# Reshaping a minibinder against a Chloroflexota restriction endonuclease

The surface this binder covers consists of a helix, a neighboring strand and the loop that joins them. It belongs to a restriction endonuclease from Chloroflexota, and it offers both nonpolar side chains to rest against and a strand edge to hydrogen-bond with. All structures and outcomes here are computed rather than measured, so each verdict on binding is a prediction drawn from scoring a modeled interface.

Target sequence: MRFYYRRESWTFERKLWHDQEKRRRFLMTLAPEKTRMTAAEYAQLPETTQPMELYNGEVIVMPTPTPQHQTLILNLVALLIRIIQSGRLFVSPLDVHLDELHVVQPDILWIAPGSKCTIGEKYLSGAPDLVIEVLSPSTERRDRREKYALYEQHGVREYWMVSAEAAYIEVYALKDGRFERLGVFTEGETFPSSLLGEIALVGIFQPA

Starting binder, 80 residues: MEEEEEETEEVFEFEGNDRKLKIKKTDDGFYITYQTPNLEVVIRFSPDMLKRFFSSIIKLIQSFVGIDDEQLEKLKKFLS

Predicted structure:
Amino acid sequence: MRFYYRRESWTFERKLWHDQEKRRRFLMTLAPEKTRMTAAEYAQLPETTQPMELYNGEVIVMPTPTPQHQTLILNLVALLIRIIQSGRLFVSPLDVHLDELHVVQPDILWIAPGSKCTIGEKYLSGAPDLVIEVLSPSTERRDRREKYALYEQHGVREYWMVSAEAAYIEVYALKDGRFERLGVFTEGETFPSSLLGEIALVGIFQPA
Amino acid sequence: MEEEEEETEEVFEFEGNDRKLKIKKTDDGFYITYQTPNLEVVIRFSPDMLKRFFSSIIKLIQSFVGIDDEQLEKLKKFLS
Repeated sequence: MRFYYRRESWTFERKLWHDQEKRRRFLMTLAPEKTRMTAAEYAQLPETTQPMELYNGEVIVMPTPTPQHQTLILNLVALLIRIIQSGRLFVSPLDVHLDELHVVQPDILWIAPGSKCTIGEKYLSGAPDLVIEVLSPSTERRDRREKYALYEQHGVREYWMVSAEAAYIEVYALKDGRFERLGVFTEGETFPSSLLGEIALVGIFQPA
Repeated sequence: MEEEEEETEEVFEFEGNDRKLKIKKTDDGFYITYQTPNLEVVIRFSPDMLKRFFSSIIKLIQSFVGIDDEQLEKLKKFLS
């Protein structure tokens, strides 16, 4: 049995893949020079398998995620689908346009019913209600500083920073325009999400 | 050279009660869509991600829906 909800997009995706490879090579040749780019211009780029974001108009090329980080993302999704009863849950890659100079790809995001974040054909616009970033050595500074400030400014309601190596989840909730730390939690603990209620951390950090 | 032949879009699908899970296999990876009346989950994997994370992806799919041993073997062949 087949379901062809996005059949035309599959054909476009093959052509877009070819353009992505050409585009990726072009961007690599520009890597030494900073080029300020708008989100609108960024959206015109062919899609690529190379993780990329736009921060303050600068294209940031990201490393490929490690097996440990991807396993953690999958474990988090498995937990969340038992808790979340409504809305939309997305896993990277998916572009989120926060403003004219910022396009991010959160590892996991959730959009509550009635959210101001809108779902477009190719990307999301506006701040998701929940953003989860799995920390890596190469991205941790950005996640704790630049992205933290960006998500706070745009009204992300909860921000989770998850460390696979140290086995914790650090949780922030938006209150009066500012992130307030709810706490740092590990496997076997329960923590209070303002969005999802009590969350029991089971099967997140245990060995495969 | 332009491709005229239809691309085979292989689909693996589970449907039960008020839940639907669909896995589409394409040239550039896999899409998992899980739906209930009020929730939609969309996950995309590259072919490289599938090779690197095969067991974890199987475990994730099993957390969405219950599958018996026969369905599990079919799923593993579909994702191979």

At the start, the binder's fourth strand pairs with the target's: the backbones of binder Asn38, Glu40 and Val42 hydrogen-bond to those of target Gly87, Leu89 and Val91. The binder's second helix lays Phe53, Leu60 and Phe64 against the target helix. All mutations are in the binder, and each mutant is made from, and compared with, the best design so far.

Mutant 1. E9D/Y31F/F53W is about level by the score. Binder positions 9 and 31 make no lasting target contact. Trp53 keeps the phenylalanine's place against target Pro67 and Gln70 and adds a hydrogen bond to the latter, but the binder shifts, bringing its Asp28 near target Glu47. Repulsion between those acids may offset the new bond. The starting design stays.

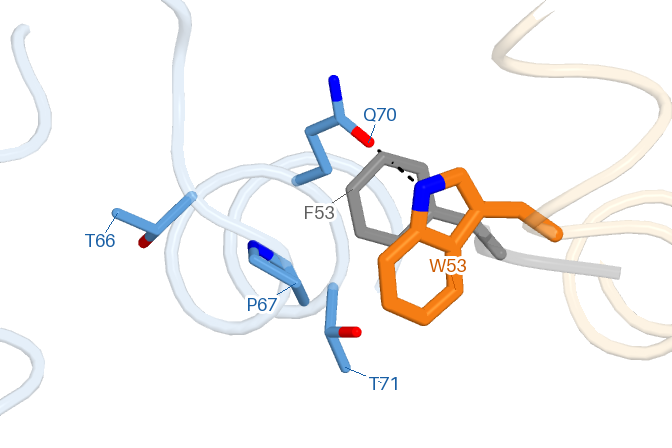
F53W, with the old side chain in gray, the new one in orange, and target Thr66, Pro67, Gln70 and Thr71 in blue. Here and below, any dashes link polar atoms that lie close in one sampled model; only those that persist from model to model count as bonds in the text.

Mutant 2. V41W/F53Q/F64W is computed to be unfavorable, and the binder cannot be placed reliably. Beforehand, binder Val41 meets target Leu89, binder Phe53 meets target Pro67 and Gln70, and binder Phe64 meets target Ile81. The tryptophans may crowd their sites while glutamine gives up an aromatic face, but the effects cannot be separated.

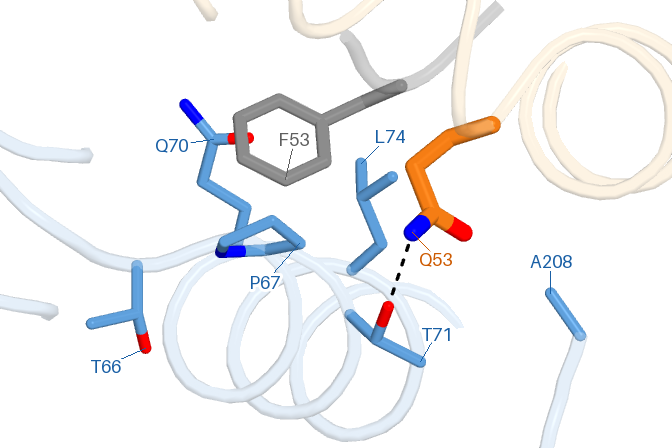
F53Q beside target Pro67, Gln70, Thr71 and Leu74.

Mutant 3. E3I/D27K/R52D is computed to be roughly neutral. Binder positions 3 and 27 do not engage the target, and Arg52 only grazes target Pro67, a contact the aspartate drops. Binder Arg44 settles against target Pro93 as the pose moves. These peripheral charges seem to matter little, and the mutations are not kept.

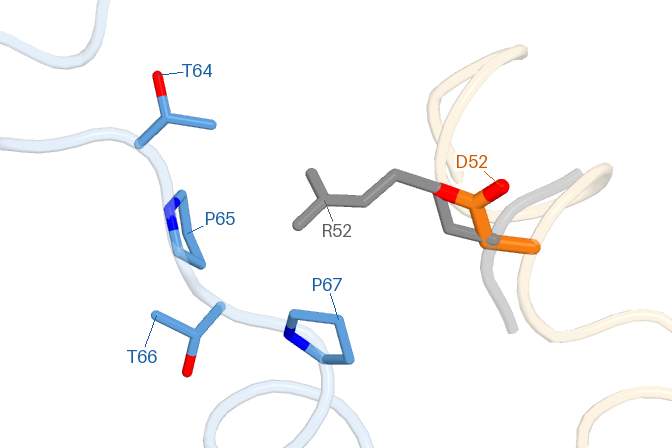
R52D near target Thr64, Pro65, Thr66 and Pro67.

Mutant 4. R44T/S63I is superior by the score. Binder Ser63 hardly reaches target Ala78 and Ile81, whereas isoleucine lies against both and against target Arg82, plausibly burying more of the helix's nonpolar surface. Binder Thr44, a branched residue suited to strands, rests on target Pro93, which the arginine only brushes. Binder Phe53 also gains target Leu74 in the shifted pose. Either mutation could be responsible, and both are carried forward.

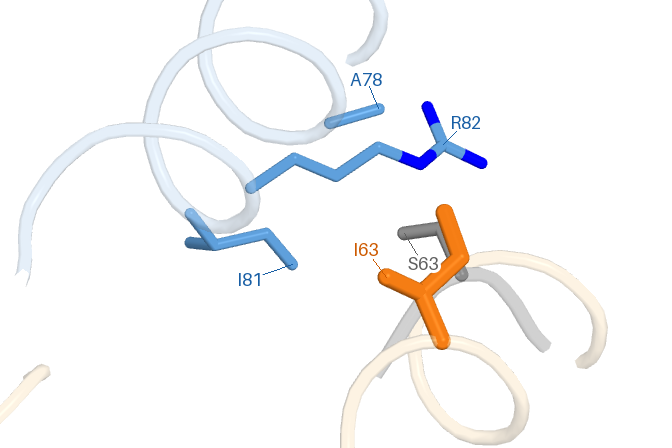
S63I with target Ala78, Ile81 and Arg82.

Mutant 5. N38E/M49P/L60I is computed to be favorable. Binder Ile60 retains the leucine's contacts with target Val77, Ala78 and Ile81 and adds Leu74, suggesting that branching nearer the backbone fits this helix better. Binder Glu38 does what the asparagine did, touching target Ser86 and bonding to the Gly87 backbone. Pro49 gives up the methionine's hold on target Gln70 and Leu74, but the binder resettles: its Phe45 and the backbone of its Ser46 now engage Gln70, and its Ser56 meets Leu74. This triple mutant becomes the best design so far.

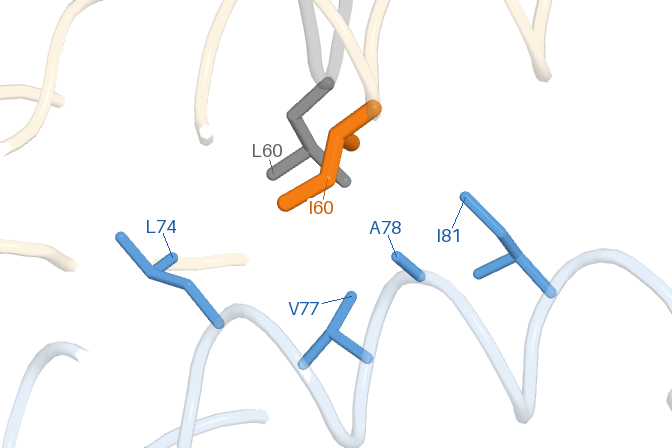
L60I among target Leu74, Val77, Ala78 and Ile81.

Mutant 6. E40K/I60L is far inferior by the score. Binder Lys40 preserves the backbone hydrogen bonds but loses the glutamate's salt bridge to target Arg88, putting one positive side chain beside another. Leucine at binder position 60 loses target Leu74 and Ile81, and binder Val41 also slips off Ile81. Both the charge reversal and the looser fit probably contribute.

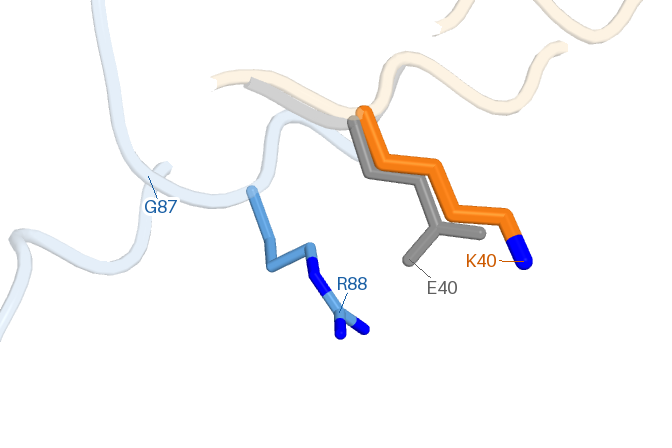
E40K next to target Gly87 and Arg88.

Mutant 7. L39E/P47Q is computed to be strongly unfavorable and yields no trustworthy pose. Binder Leu39 normally nestles against the target loop at Ile84, Gln85 and Ser86, while binder Pro47 only skims target Gln70. Putting a charge in the leucine's place is a likely cost, though losing the proline could also loosen the binder's own loop.

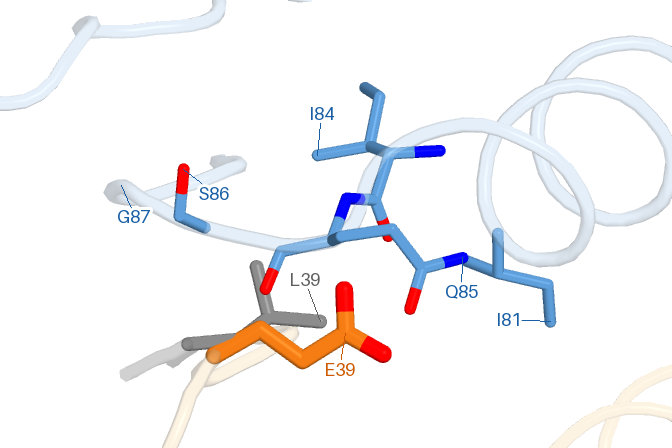
L39E, laid onto the earlier design's pose, with target Ile84, Gln85 and Ser86.

Mutant 8. With L39N/E40W, the design is much inferior by the score, and its placement is uncertain. Asparagine offers the target loop less nonpolar surface than leucine, and tryptophan cannot form a salt bridge with target Arg88. Together they may unseat this end of the binder strand.

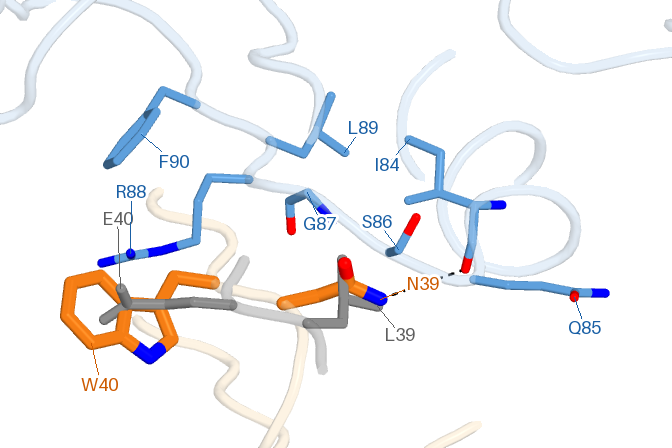
L39N/E40W along target residues Ile84 through Phe90.

Mutant 9. L39N/V42P/R52P is computed to be highly unfavorable, with no dependable model of the complex. Binder Val42 ordinarily hydrogen-bonds through its backbone to target Leu89 and Val91 and leans on target Phe90. Proline lacks the amide hydrogen this pairing needs. A proline in the binder helix and the loss of Leu39 may add to the damage.

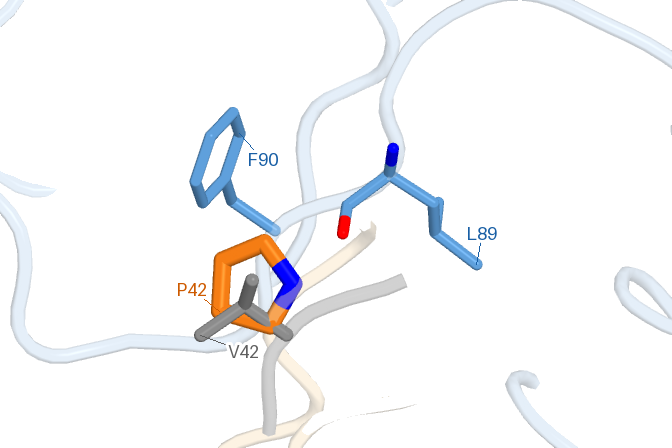
V42P, superimposed on the earlier design's pose, with target Leu89 and Phe90.

Mutant 10. E38N/I60V is inferior by the score, and by a wide margin. Binder position 38 keeps its contacts, but Val60, just one carbon smaller than isoleucine, holds only target Ala78 and loses Leu74, Val77 and Ile81. As the pose shifts, binder Tyr34 picks up Ile81, while binder Leu39, Thr44 and Phe45 part from target Gln85, Pro93 and Gln70, respectively. The contacts point to valine as the likelier cause, suggesting that branching without enough length is insufficient.

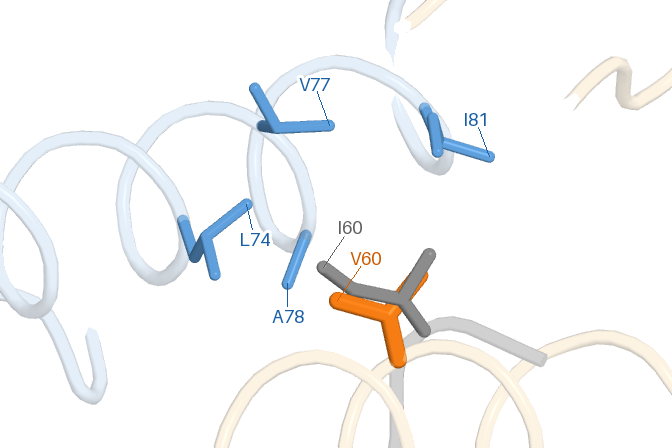
I60V facing target Leu74, Val77, Ala78 and Ile81.

Mutant 11. K59Y/I60Y is computed to be very unfavorable, and no convincing pose emerges. Binder Lys59 and Ile60 both lie against target Ala78, where the helices come close. There is probably too little room for the tyrosine rings, especially at position 60.

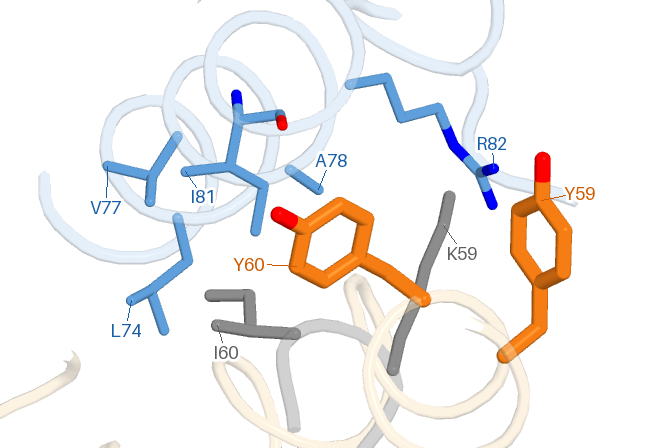
K59Y/I60Y, laid onto the earlier design's pose, with target Leu74, Val77, Ala78, Ile81 and Arg82.

Mutant 12. L39Q/T44N/F53E comes out far inferior by the score and cannot be positioned with confidence. It alters binder Leu39 at the target loop, Thr44 at target Pro93, and Phe53 at target Pro67, Gln70, Thr71 and Leu74. Each replacement is more polar and presumably costs more to bury, but none can be singled out.

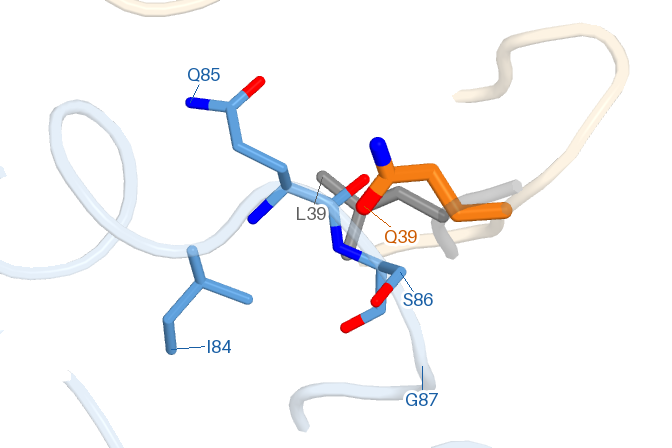
L39Q, overlaid on the earlier design's pose, with target Ile84 through Gly87.

Mutant 13. For E38D/F53S, the change is computed to be sharply unfavorable. Binder Asp38 maintains the glutamate's contacts, but Ser53 makes only glancing contact with target Thr71 and Leu74, leaving most of the ring's former site. Binder Ser56 gains a hydrogen bond to target Asn75, while binder Leu39 and Arg52 lose target Gln85 and Pro67, respectively. The missing ring is the most plausible explanation.

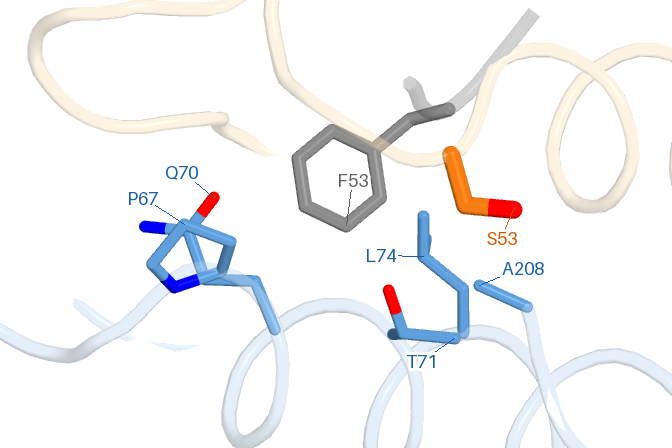
F53S with target Pro67, Gln70, Thr71 and Leu74.

Mutant 14. R52E/F64L is superior by the score. Binder Glu52 gives up the arginine's contact with target Pro67, Leu64 sits against target Ile81 as the phenylalanine did, and the pose shifts. These contacts do not explain the gain. Both mutations pass into the best design so far.

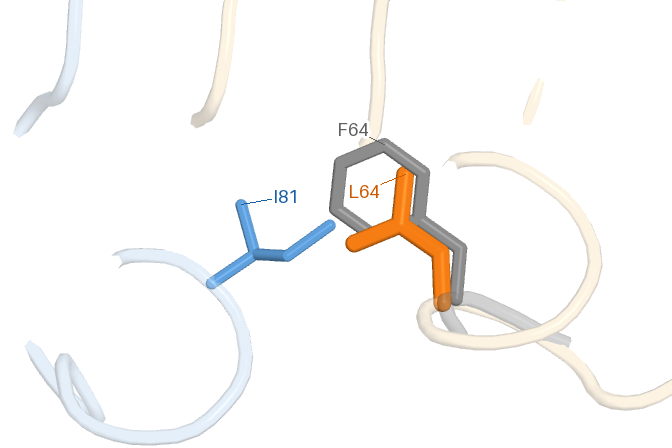
F64L beside target Ile81.

Mutant 15. L39Q/E40A is computed to be strongly unfavorable, leaving the binder's position unresolved. Alanine could still pair through its backbone, but it has no charge to offer target Arg88, and glutamine brings a polar amide to the leucine's site by target Ile84. As in mutant 8, the side chains at this end of the strand appear to matter.

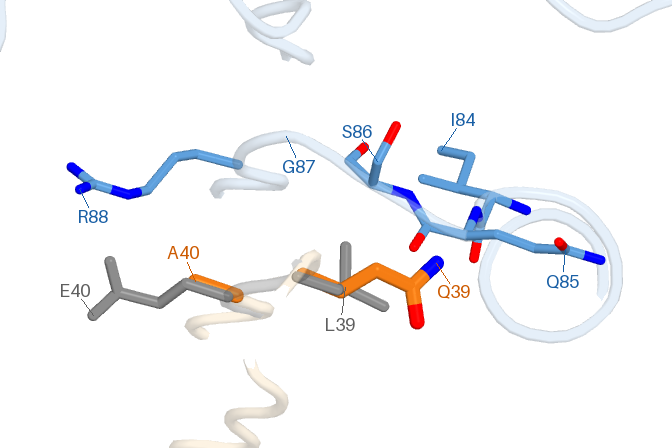
L39Q/E40A, laid onto the earlier design's pose, with target Ile84 through Arg88.

Mutant 16. L39P/S56P is greatly inferior by the score and gives no reliable pose. It removes the binder leucine that meets the target loop and the serine that meets target Leu74. With one proline in a strand and another in a helix, the binder's own fold may also suffer.

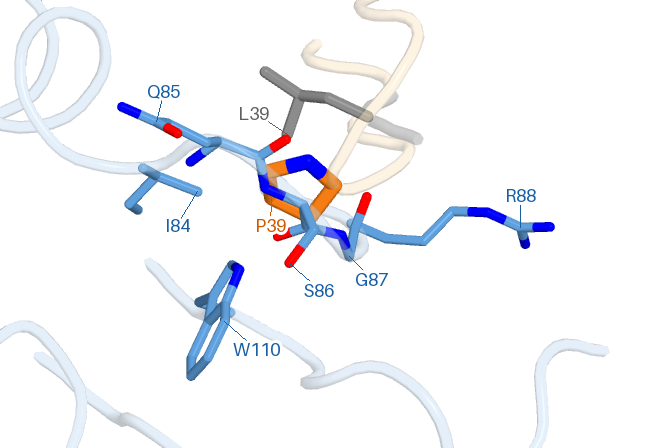
L39P, superimposed on the earlier design's pose, with target Ile84 through Arg88 and Trp110.

Mutant 17. F45L/F53Y/K59R is essentially tied by the score. Binder Tyr53 stays on target Pro67, Gln70 and Leu74, losing Thr71 but hydrogen-bonding to Gln70. Binder Leu45 keeps target Leu74 and loses Gln70, and binder Arg59 only brushes target Ala78 and a few other residues. Small gains and losses may cancel in the shifted pose, and the mutations are not kept.

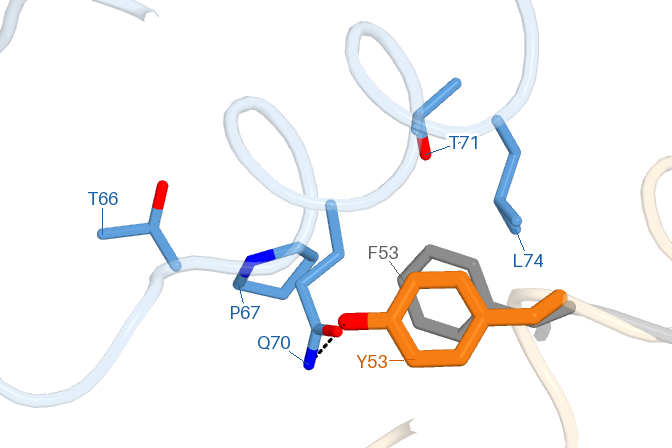
F53Y near target Pro67, Gln70, Thr71 and Leu74.

The best design overall is mutant 14, which carries N38E/R44T/M49P/R52E/L60I/S63I/F64L. It is far superior to the start by the score, and its interface is predicted with confidence.

Final binder: MEEEEEETEEVFEFEGNDRKLKIKKTDDGFYITYQTPELEVVITFSPDPLKEFFSSIIKIIQILVGIDDEQLEKLKKFLS

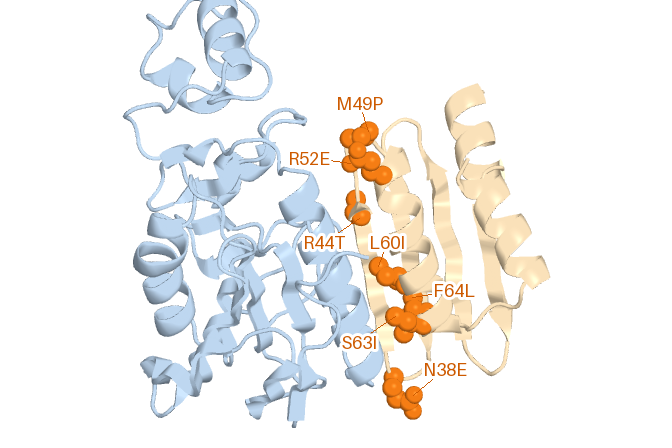
The final complex, with the target in pale blue, the binder in pale orange, and side chains that differ from the start as orange spheres.

Against this target, the predictions favor a binder that pairs with the strand and covers the helix with well-fitted nonpolar side chains. Because the mutations come in groups, each position's preference is an inference. On the binder strand, the favored pattern is leucine at 39 against the target loop, glutamate at 40 opposite target Arg88, and valine, isoleucine or threonine from 41 to 44, with the backbone free to hydrogen-bond.

On the binder helix, the predictions favor an aromatic ring at 53, where phenylalanine, tyrosine and tryptophan all appear workable. They also favor isoleucine at 60, spanning target Leu74 to Ile81, and aliphatic side chains at 63 and 64 around target Ile81. They argue against polar residues at 39, losing the acid at 40, nonaromatic polar residues at 53, a smaller or much bulkier side chain at 60, and proline within the pairing strand or contact helix, although the loop accepts one at 49.